# Interface mutations in a minibinder against a bacterial DinB-like protein

The starting design is a 92-residue minibinder of helices and strands, and the model cannot place it with confidence on its target, a bacterial DinB-like domain-containing protein. Every structure and outcome described here is computed, and none rests on a binding measurement.

Target sequence: MYYPILKNNVYVVMTVSQLPYLPEFFDRYITLIPSEATLMSQFEEAKTQMERIRPSLIQFENYRYQPHKWTPKDILQHLIDNERIQSYRALAFARGETASLPGYNENSYAENTLAEGRNMTDLLDEFYLVRESSRVLFDSFSEAQLLREGICSNIKITVLALGFQIIGHQFHHQTVLKERYFQ

Starting binder sequence: MVTVTLRISNADDLDEDDAYKLGFELRQRSKERAGFEAKGLKIKAYPDPSTGDLVAEIRFKYSPVSDEEFEEAFEAVLEEMDDGNEDLEFYF

Backbone model:
Amino acid sequence: MYYPILKNNVYVVMTVSQLPYLPEFFDRYITLIPSEATLMSQFEEAKTQMERIRPSLIQFENYRYQPHKWTPKDILQHLIDNERIQSYRALAFARGETASLPGYNENSYAENTLAEGRNMTDLLDEFYLVRESSRVLFDSFSEAQLLREGICSNIKITVLALGFQIIGHQFHHQTVLKERYFQ
Amino acid sequence: MVTVTLRISNADDLDEDDAYKLGFELRQRSKERAGFEAKGLKIKAYPDPSTGDLVAEIRFKYSPVSDEEFEEAFEAVLEEMDDGNEDLEFYF
């Protein structure tokens, strides 16, 4: 019989309501999540929601509702980039990083991608790979590690809140896609 | 409670998310400059159909200083941002 590498403790049970505080700025994403939802349940919920909008993402992949606005491909690349950055912050703080980590300029990042030349299906494949990596990372943390905090972009934040931020940030952009892109 | 109203000219490409980022940056700079903490940041943004400006109403629930001191600190922050960078860029 396999031992603990299969995780007798199946998932993190901590909820949004168990956050010791809501981080400034990022709270706008975290409050999109039901207060009683667990982090791992929301990784699953977010995956399901992305699967539901996949046909619309493909259909409208190059659409801009105004000149200079992002396409859905730009948005997908932004979700991927943000998740990598927030996962790095979570890893660092869980490992005891004491340095303040920098912010990033999402518009500058978007201007320096090659997303326009990519297929939405390839972007979605990358999205799911990154999301699974994030899920495994957060699932590996103890409750004590999830409550560790650090400073990024001059904002104090817990590891747990970074996990919820990833999910809520996706939900935010899904709302933008539905309201402005999916006709 | 303090309410600040901003008008952002030439804002055809700006939306409510951009207004929120601006309001948050202004709040953070005012906190750093004035040493006060304002809580309950709420932003209501809408286009002015007559001009095309984006109007942002920024509300703070709490102010540890008088309204007058808050307004002075806030105006000083706006002047610093206008003088220091003509293109606003945000890092989060």
């Amino acid at each position: 019989m396999y031992y603990p590498i299969l995780k007798n403790n199946v998932y993190v049970v901590m909820t949004v309501s168990q956050l010791p505080y809501l981080p400034e700025f990022f709270d706008r994403y975290i409050t999109l999540i039901p207060s009683e939802a667990t982090l791992m349940s929301q990784f699953e919920e977010a995956k399901t929601q992305m699967e539901r909008i996949r046909p619309s993402l493909i259909q409208f992949e190059n659409y801009r509702y105004q000149p200079h606005k992002w396409t859905p491909k730009d948005i997908l690349q932004h979700l991927i980039d943000n998740e990598r950055i927030q996962s790095y912050r979570a890893l660092a703080f869980a490992r005891g990083e004491t340095a303040s980590l920098p912010g990033y300029n999402e518009n500058s990042y978007a201007e320096n991608t090659l997303a326009e030349g990519r297929n939405m299906t390839d972007l979605l494949d990358e999205f799911y790979l990154v999301r699974e990596s994030s899920r495994v990372l957060f699932d590996s943390f103890s409750e004590a590690q999830l409550l560790r905090e650090g400073i990024c972009s001059n904002i104090k934040i817990t590891v747990l809140a970074l996990g919820f931020q990833i999910i809520g940030h996706q939900f935010h952009h899904q709302t933008v896609l539905k309201e402005r892109y999916f006709q | 409670m303090v309410t600040v109203t901003l008008r952002i000219s030439n804002a055809d490409d700006l939306d409510e998310d951009d207004a929120y980022k601006l309001g948050f940056e202004l709040r953070q700079r005012s906190k750093e400059r004035a040493g006060f903490e304002a809580k309950g940041l709420k932003i209501k943004a809408y286009p002015d159909p007559s001009t095309g400006d984006l109007v942002a109403e920024i509300r703070f629930k709490y102010s540890p200083v008088s309204d007058e001191e808050f307004e002075e600190a806030f105006e000083a922050v706006l002047e610093e941002m206008d003088d220091g960078n003509e293109d606003l860029e945000f890092y989060f």

Each round mutates the parent sequence, meaning the best design so far, and is judged against it. Residues belong to the binder unless marked as the target's.

## The first helix, its preceding loop and the C-terminus

Round 1 puts tryptophan in place of Asp17 and asparagine in place of Arg27, both in the first helix, and valine in place of the C-terminal Phe92. None of the old residues has a contact that can be assigned. The variant ranks lower and is set aside. It too lacks a settled position, so contacts cannot explain the difference.

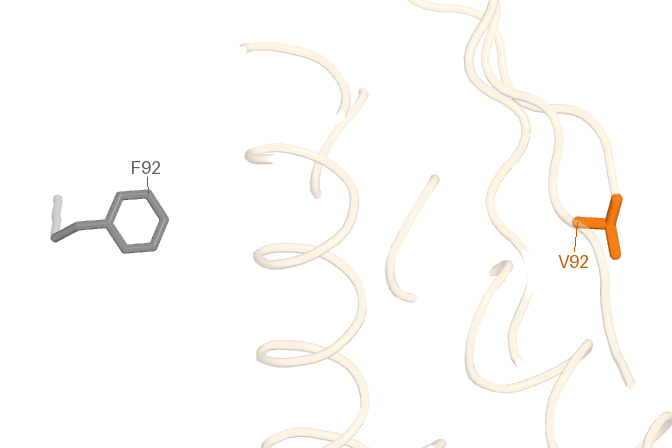
Valine in place of Phe92, with the old binder laid onto the new pose and no target residue near enough to draw; close-ups show old side chains in gray, new ones in orange and target residues in blue. These views use one predicted model apiece and draw its polar contacts as dashes; the text goes by what most predictions agree on, which may be fewer bonds.

Round 2 tests glutamate in place of Asp12, a residue with no assignable partner in the loop before the first helix. Predicted binding is stronger, and this variant becomes the parent sequence. The binder now takes a defined position, in which Glu12 just grazes target Gln66. An extra methylene may let the same negative charge sit more comfortably, although so faint a contact hardly accounts for the gain.

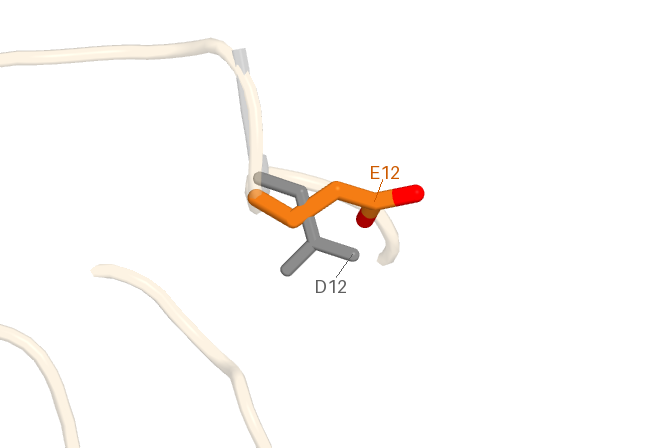
Glutamate in place of Asp12, with no target residue near enough to draw.

Round 3 combines tyrosine in place of Phe90, phenylalanine in place of Tyr91 and glutamine in place of Phe92. In the last strand, Phe90 brushes target Tyr104 and Asn105, while Tyr91 lies against target Gly103, Tyr104 and Asn105 and makes a backbone hydrogen bond to target Ser153. Phe92 rests on target Phe25 and Phe26, with backbone hydrogen bonds to target Arg89 and Tyr104. By the model, the variant is far less likely to bind. Its placement becomes uncertain, perhaps because glutamine cannot reproduce the aromatic packing, but the mutations are not separated.

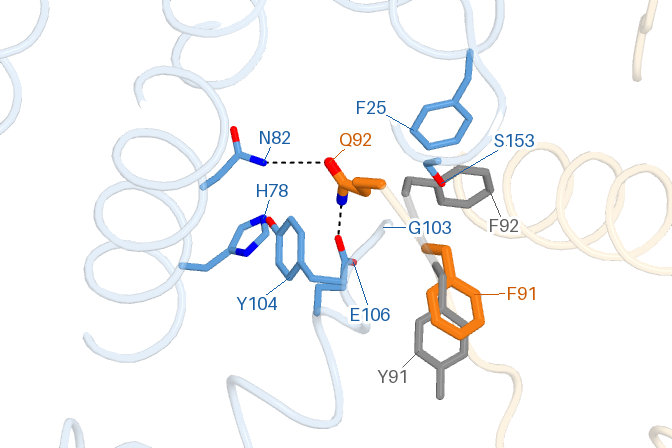
Glutamine in place of Phe92 and phenylalanine in place of Tyr91, with target residues including Phe25, Gly103, Tyr104 and Ser153.

Round 4 introduces leucine in place of Asp18, methionine in place of Phe90 and tryptophan in place of Tyr91. Asp18, in the first helix, only skims target Lys69, and the strand residues lie by target Tyr104 and Asn105. Predicted binding is much weaker. No reliable complex emerges. A bulky indole may fit poorly against the target, or leucine may be ill suited to a charged neighbor.

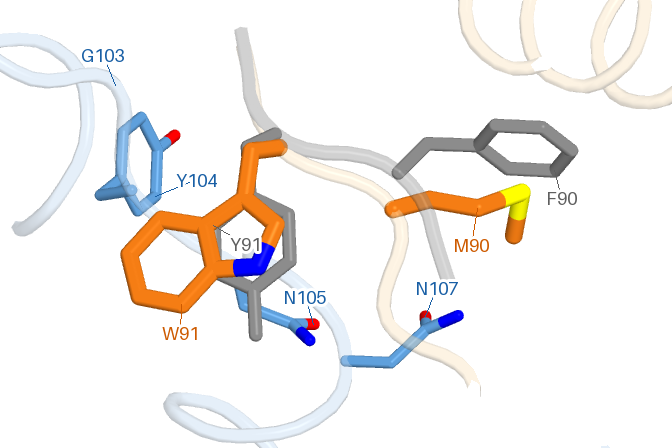
Tryptophan in place of Tyr91 and methionine in place of Phe90, with target Gly103, Tyr104, Asn105 and Asn107.

## The helix opposite target Phe25 and Glu106

Round 5 places asparagine in place of Lys21, a first-helix residue that leans on target Phe25 and forms a salt bridge with target Glu106. The design ranks far lower. The model can no longer position it, which suggests that this parent sequence depends on lysine's charge, its long aliphatic stem, or both.

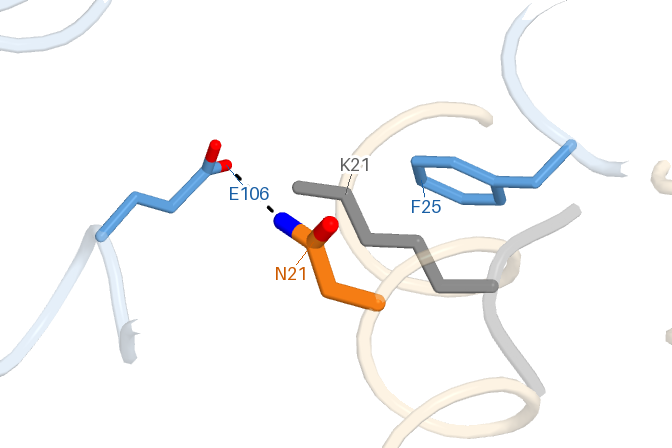
Asparagine in place of Lys21, with target Phe25 and Glu106.

Round 6 tries glutamine in place of Lys21, at the same contacts with target Phe25 and Glu106. Predicted binding is again much weaker, and the binding mode is undefined. Glutamine reaches farther than asparagine and suits a helix better, so the missing positive charge is a plausible common cause in this setting.

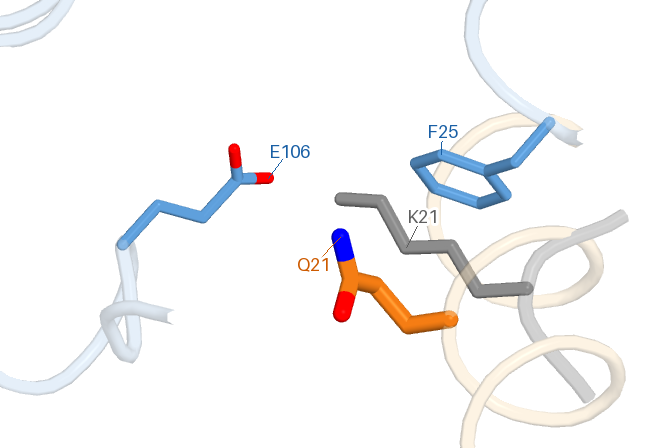
Glutamine in place of Lys21, with target Phe25 and Glu106.

## The acidic loop, the helix face and the last strand

Round 7 brings asparagine in place of Asp13, asparagine in place of Asp15, glutamine in place of Glu89 and arginine in place of Tyr91. In the loop, Asp13 touches and hydrogen-bonds to target His68 and has a backbone hydrogen bond to target Lys69, with which Asp15 forms a salt bridge. In the strand, Glu89 hydrogen-bonds to target Asn105, beside the surface Tyr91 covers. The variant is far less likely to bind, by the model. It has no dependable placement. Every mutation makes the binder less negative, which may be unfavorable near target Lys69, though the lost ring could also matter.

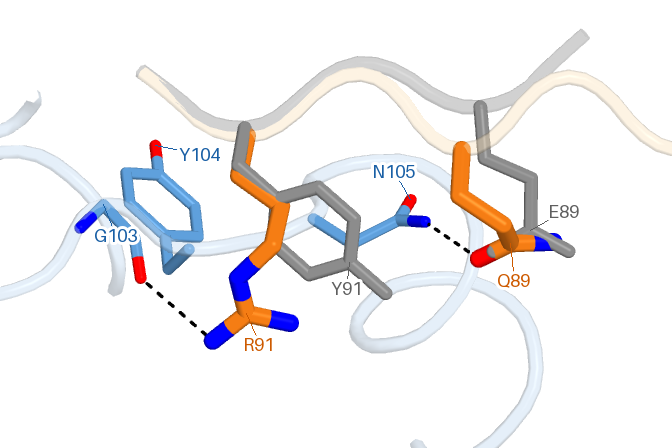
Arginine in place of Tyr91 and glutamine in place of Glu89, with target Gly103, Tyr104 and Asn105.

Round 8 has aspartate in place of Glu12, phenylalanine in place of Tyr20 and arginine in place of Phe92. Glu12 grazes target Gln66, the helical Tyr20 sits against target Phe25 and Arg28, and Phe92 meets target Phe25 and Phe26. This combination ranks far lower and leaves the complex unresolved. Undoing the mutation from round 2 probably contributes, as may putting a charge against an aromatic patch.

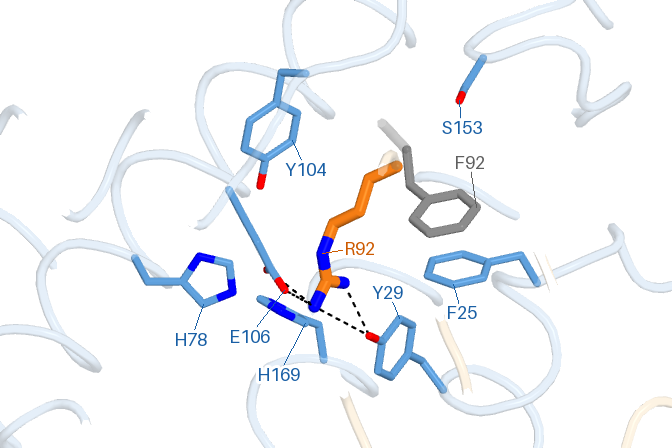
Arginine in place of Phe92, with target residues including Phe25, Tyr29, His78 and Tyr104.

Round 9 alters the first helix with asparagine in place of Asp17, valine in place of Tyr20 and methionine in place of Gln28. Asp17 forms a salt bridge with target Arg28 but lies near the like charge of target Glu106. Tyr20 covers target Phe25 and Arg28, and Gln28 lightly meets target Glu24. Much weaker binding is predicted, with no trustworthy geometry. A possible cause is that target Arg28 loses its charge partner and its aromatic neighbor at once. Valine is also a poor helix former.

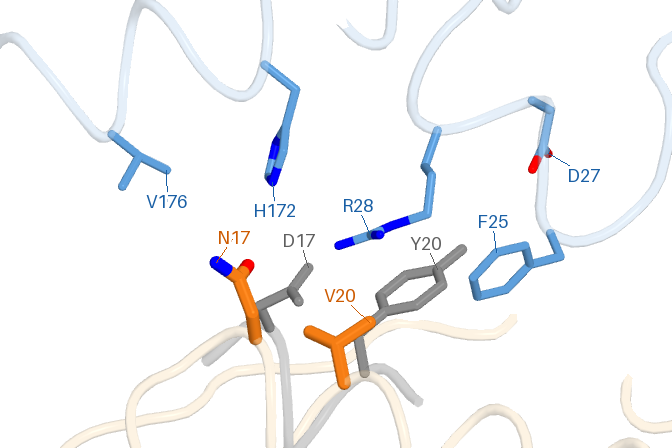
Asparagine in place of Asp17 and valine in place of Tyr20, laid onto the earlier design's pose, with target Phe25, Asp27, Arg28, His172 and Val176.

Round 10 uses glutamine in place of Asp15, phenylalanine in place of Tyr20 and tryptophan in place of Phe92. Asp15 pairs with target Lys69, and both old rings contact target Phe25. The model finds the variant far less likely to bind and cannot settle where it sits. Keeping the rings aromatic is not enough here; the lost charge, the missing hydroxyl or the larger terminal ring could each be responsible.

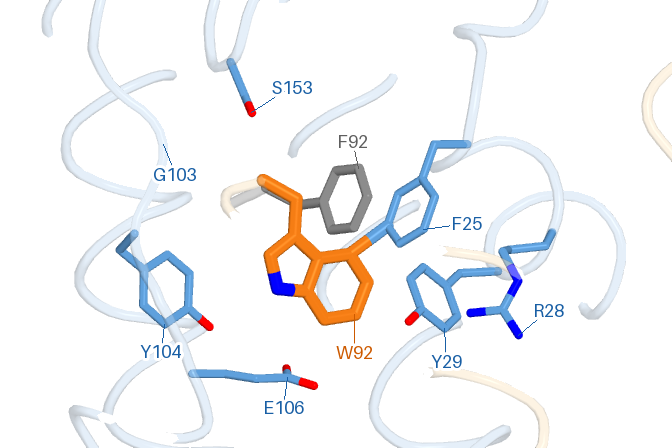
Tryptophan in place of Phe92, with target residues including Phe25, Arg28, Tyr29 and Tyr104.

Round 11 carries alanine in place of Leu22, glycine in place of Pro64, glutamate in place of Asp67 and glutamate in place of Tyr91. The first three lie in the first helix, a loop and the second helix, respectively, without persistent target contacts, whereas Tyr91 covers target Gly103 to Asn105. The variant ranks lower. Its position is uncertain, possibly through lost tyrosine packing or changes within the binder's own fold.

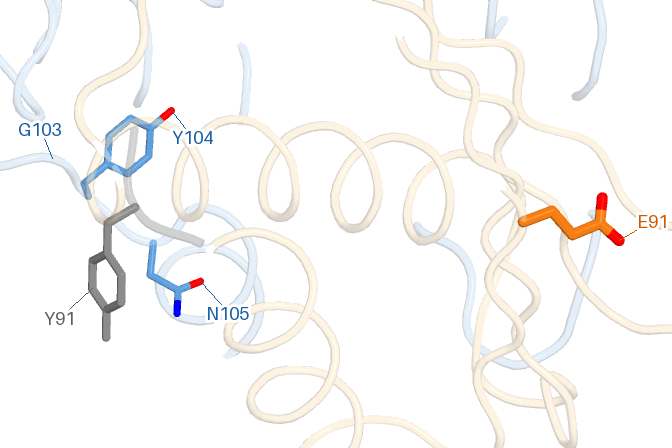
Glutamate in place of Tyr91, laid onto the earlier design's pose, with target Gly103, Tyr104 and Asn105.

Round 12 sets valine in place of Ala38, glycine in place of Phe90 and leucine in place of Tyr91. Ala38, in the second strand, is just within reach of target Glu24, and the aromatic pair adjoins target Tyr104 and Asn105. Predicted binding is far weaker. No clear arrangement remains to inspect, but glycine may loosen the strand while leucine offers no flat packing surface.

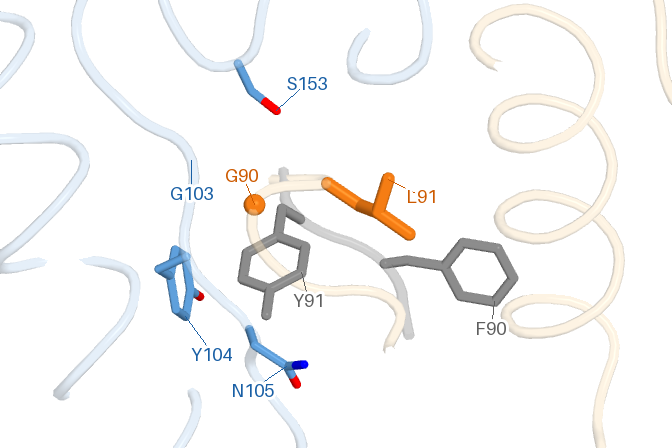
Leucine in place of Tyr91 and glycine in place of Phe90, with target Gly103, Tyr104, Asn105 and Ser153.

Round 13 examines serine in place of Asp13, the loop residue that engages target His68 and Lys69. Predicted binding is essentially unchanged, and the round 2 design remains the parent sequence. Ser13 keeps the backbone hydrogen bond to target Lys69 but gives up the contacts with target His68, which therefore seem to contribute little.

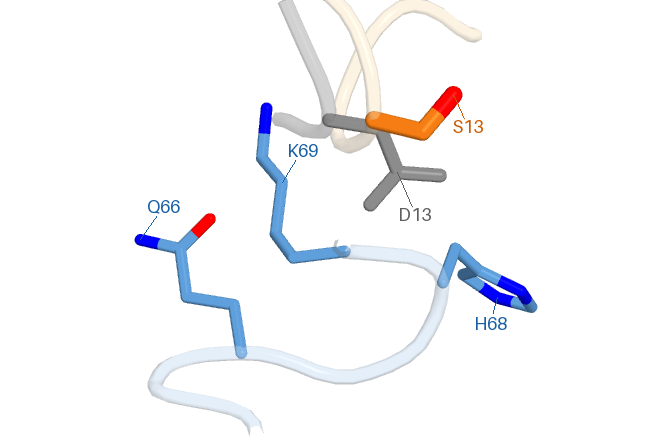
Serine in place of Asp13, with target Gln66, His68 and Lys69.

## The helix beside target Glu24 and Phe25, and the surrounding strands

Round 14 puts alanine in place of Gly23 and tyrosine in place of Arg27 in the first helix, with alanine in place of Tyr62 in the fourth strand. Only Arg27 has a consistent target contact, a salt bridge with target Glu24. Predicted binding is much stronger, and all three mutations enter the parent sequence.

Tyr27 both hydrogen-bonds to target Glu24 and lies against it. Leu41 now meets that glutamate too, and Gln28 gains a hydrogen bond to the backbone of target Ser153, while Tyr91 stops packing against target Gly103 to Asn105. Tyrosine may fit more snugly than flexible arginine, and alanine may steady the helix, but no single mutation can be credited.

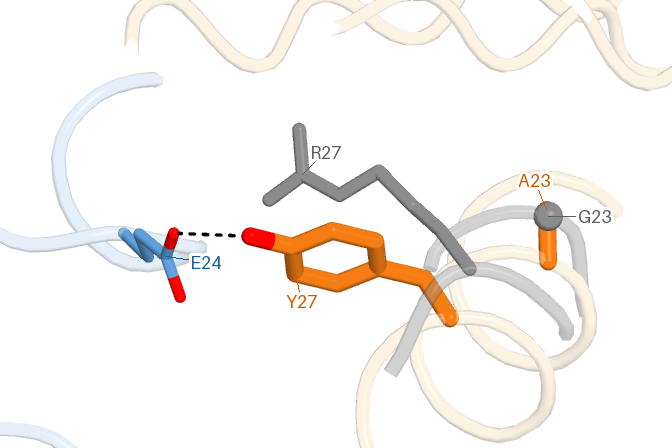
Tyrosine in place of Arg27 and alanine in place of Gly23, with target Glu24.

Round 15 joins threonine in place of Ser9, asparagine in place of Lys21, isoleucine in place of Pro47 and methionine in place of Glu86. Lys21 still rests on target Phe25 and pairs with target Glu106. Ser9, in a loop, and Pro47 and Glu86, in strands, have no lasting target contacts. The variant ranks higher and is carried forward.

Asn21 stays against target Phe25 and makes a hydrogen bond to target Glu106. Ile47 brushes target Arg180, while Thr9 and Met86 find no regular partner. Backbone hydrogen bonding to target Lys69 shifts from Asp13 to Glu12 and Leu14, and Asp13 settles against target His68. The asparagine that is so costly in round 5 is thus accommodated, presumably because the accompanying mutations or those from round 14 lessen reliance on the salt bridge. Whether it helps in itself is unknown.

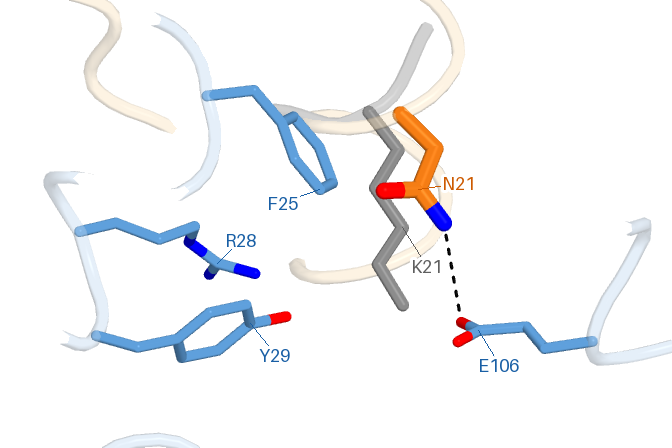
Asparagine in place of Lys21, with target Phe25, Arg28, Tyr29 and Glu106.

## The interface as a whole

The round 15 design is the best overall, ranking far higher than the start and giving a confidently modelled interface. It carries the mutations of rounds 2, 14 and 15.

Final binder sequence: MVTVTLRITNAEDLDEDDAYNLAFELYQRSKERAGFEAKGLKIKAYIDPSTGDLVAEIRFKASPVSDEEFEEAFEAVLEEMDDGNMDLEFYF

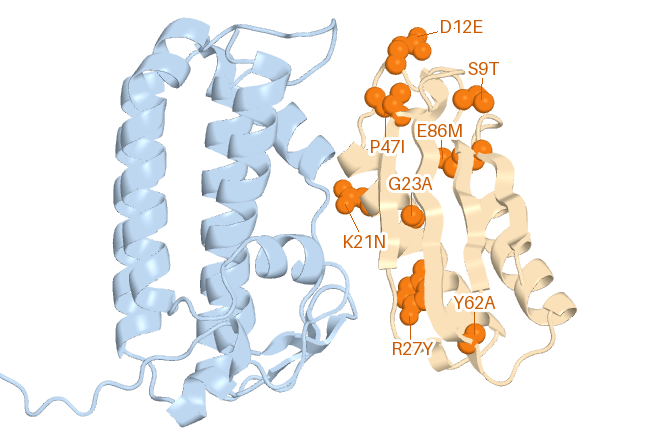
The whole final complex, with the target in pale blue, the binder in pale orange and side chains that differ from the start as orange spheres.

The predictions favor a helix that presents aromatic side chains around target Phe25: Tyr20 also covers target Arg28, and Phe24 also meets target Glu24 and Ile155. Acidic residues suit the start of this helix, where Glu16 pairs with target Arg180 and Asp17 engages target Arg28 and His172. Asp18 hydrogen-bonds to target Asn107, although it sits near the like charge of target Glu106. Farther along, Tyr27 and the loop residue Leu41 rest on target Glu24, and the amide of Gln28 reaches the backbone of target Ser153 and Asn154. These roles come from the modelled structure and are not isolated by single mutations.

Position 21 appears to need a polar partner for target Glu106, with lysine strongly preferred in the earlier parent sequence and asparagine accepted only alongside other changes. In the loop, which holds target Lys69 through backbone hydrogen bonds, the predictions favor glutamate over aspartate at position 12 and tolerate serine at 13. They disfavor combinations that neutralize Asp15, Asp17 or Asp18, replace Tyr20, or alter the aromatic residues at 90 to 92. That terminal segment is absent from the final contacts, so its value may depend on how the binder sits.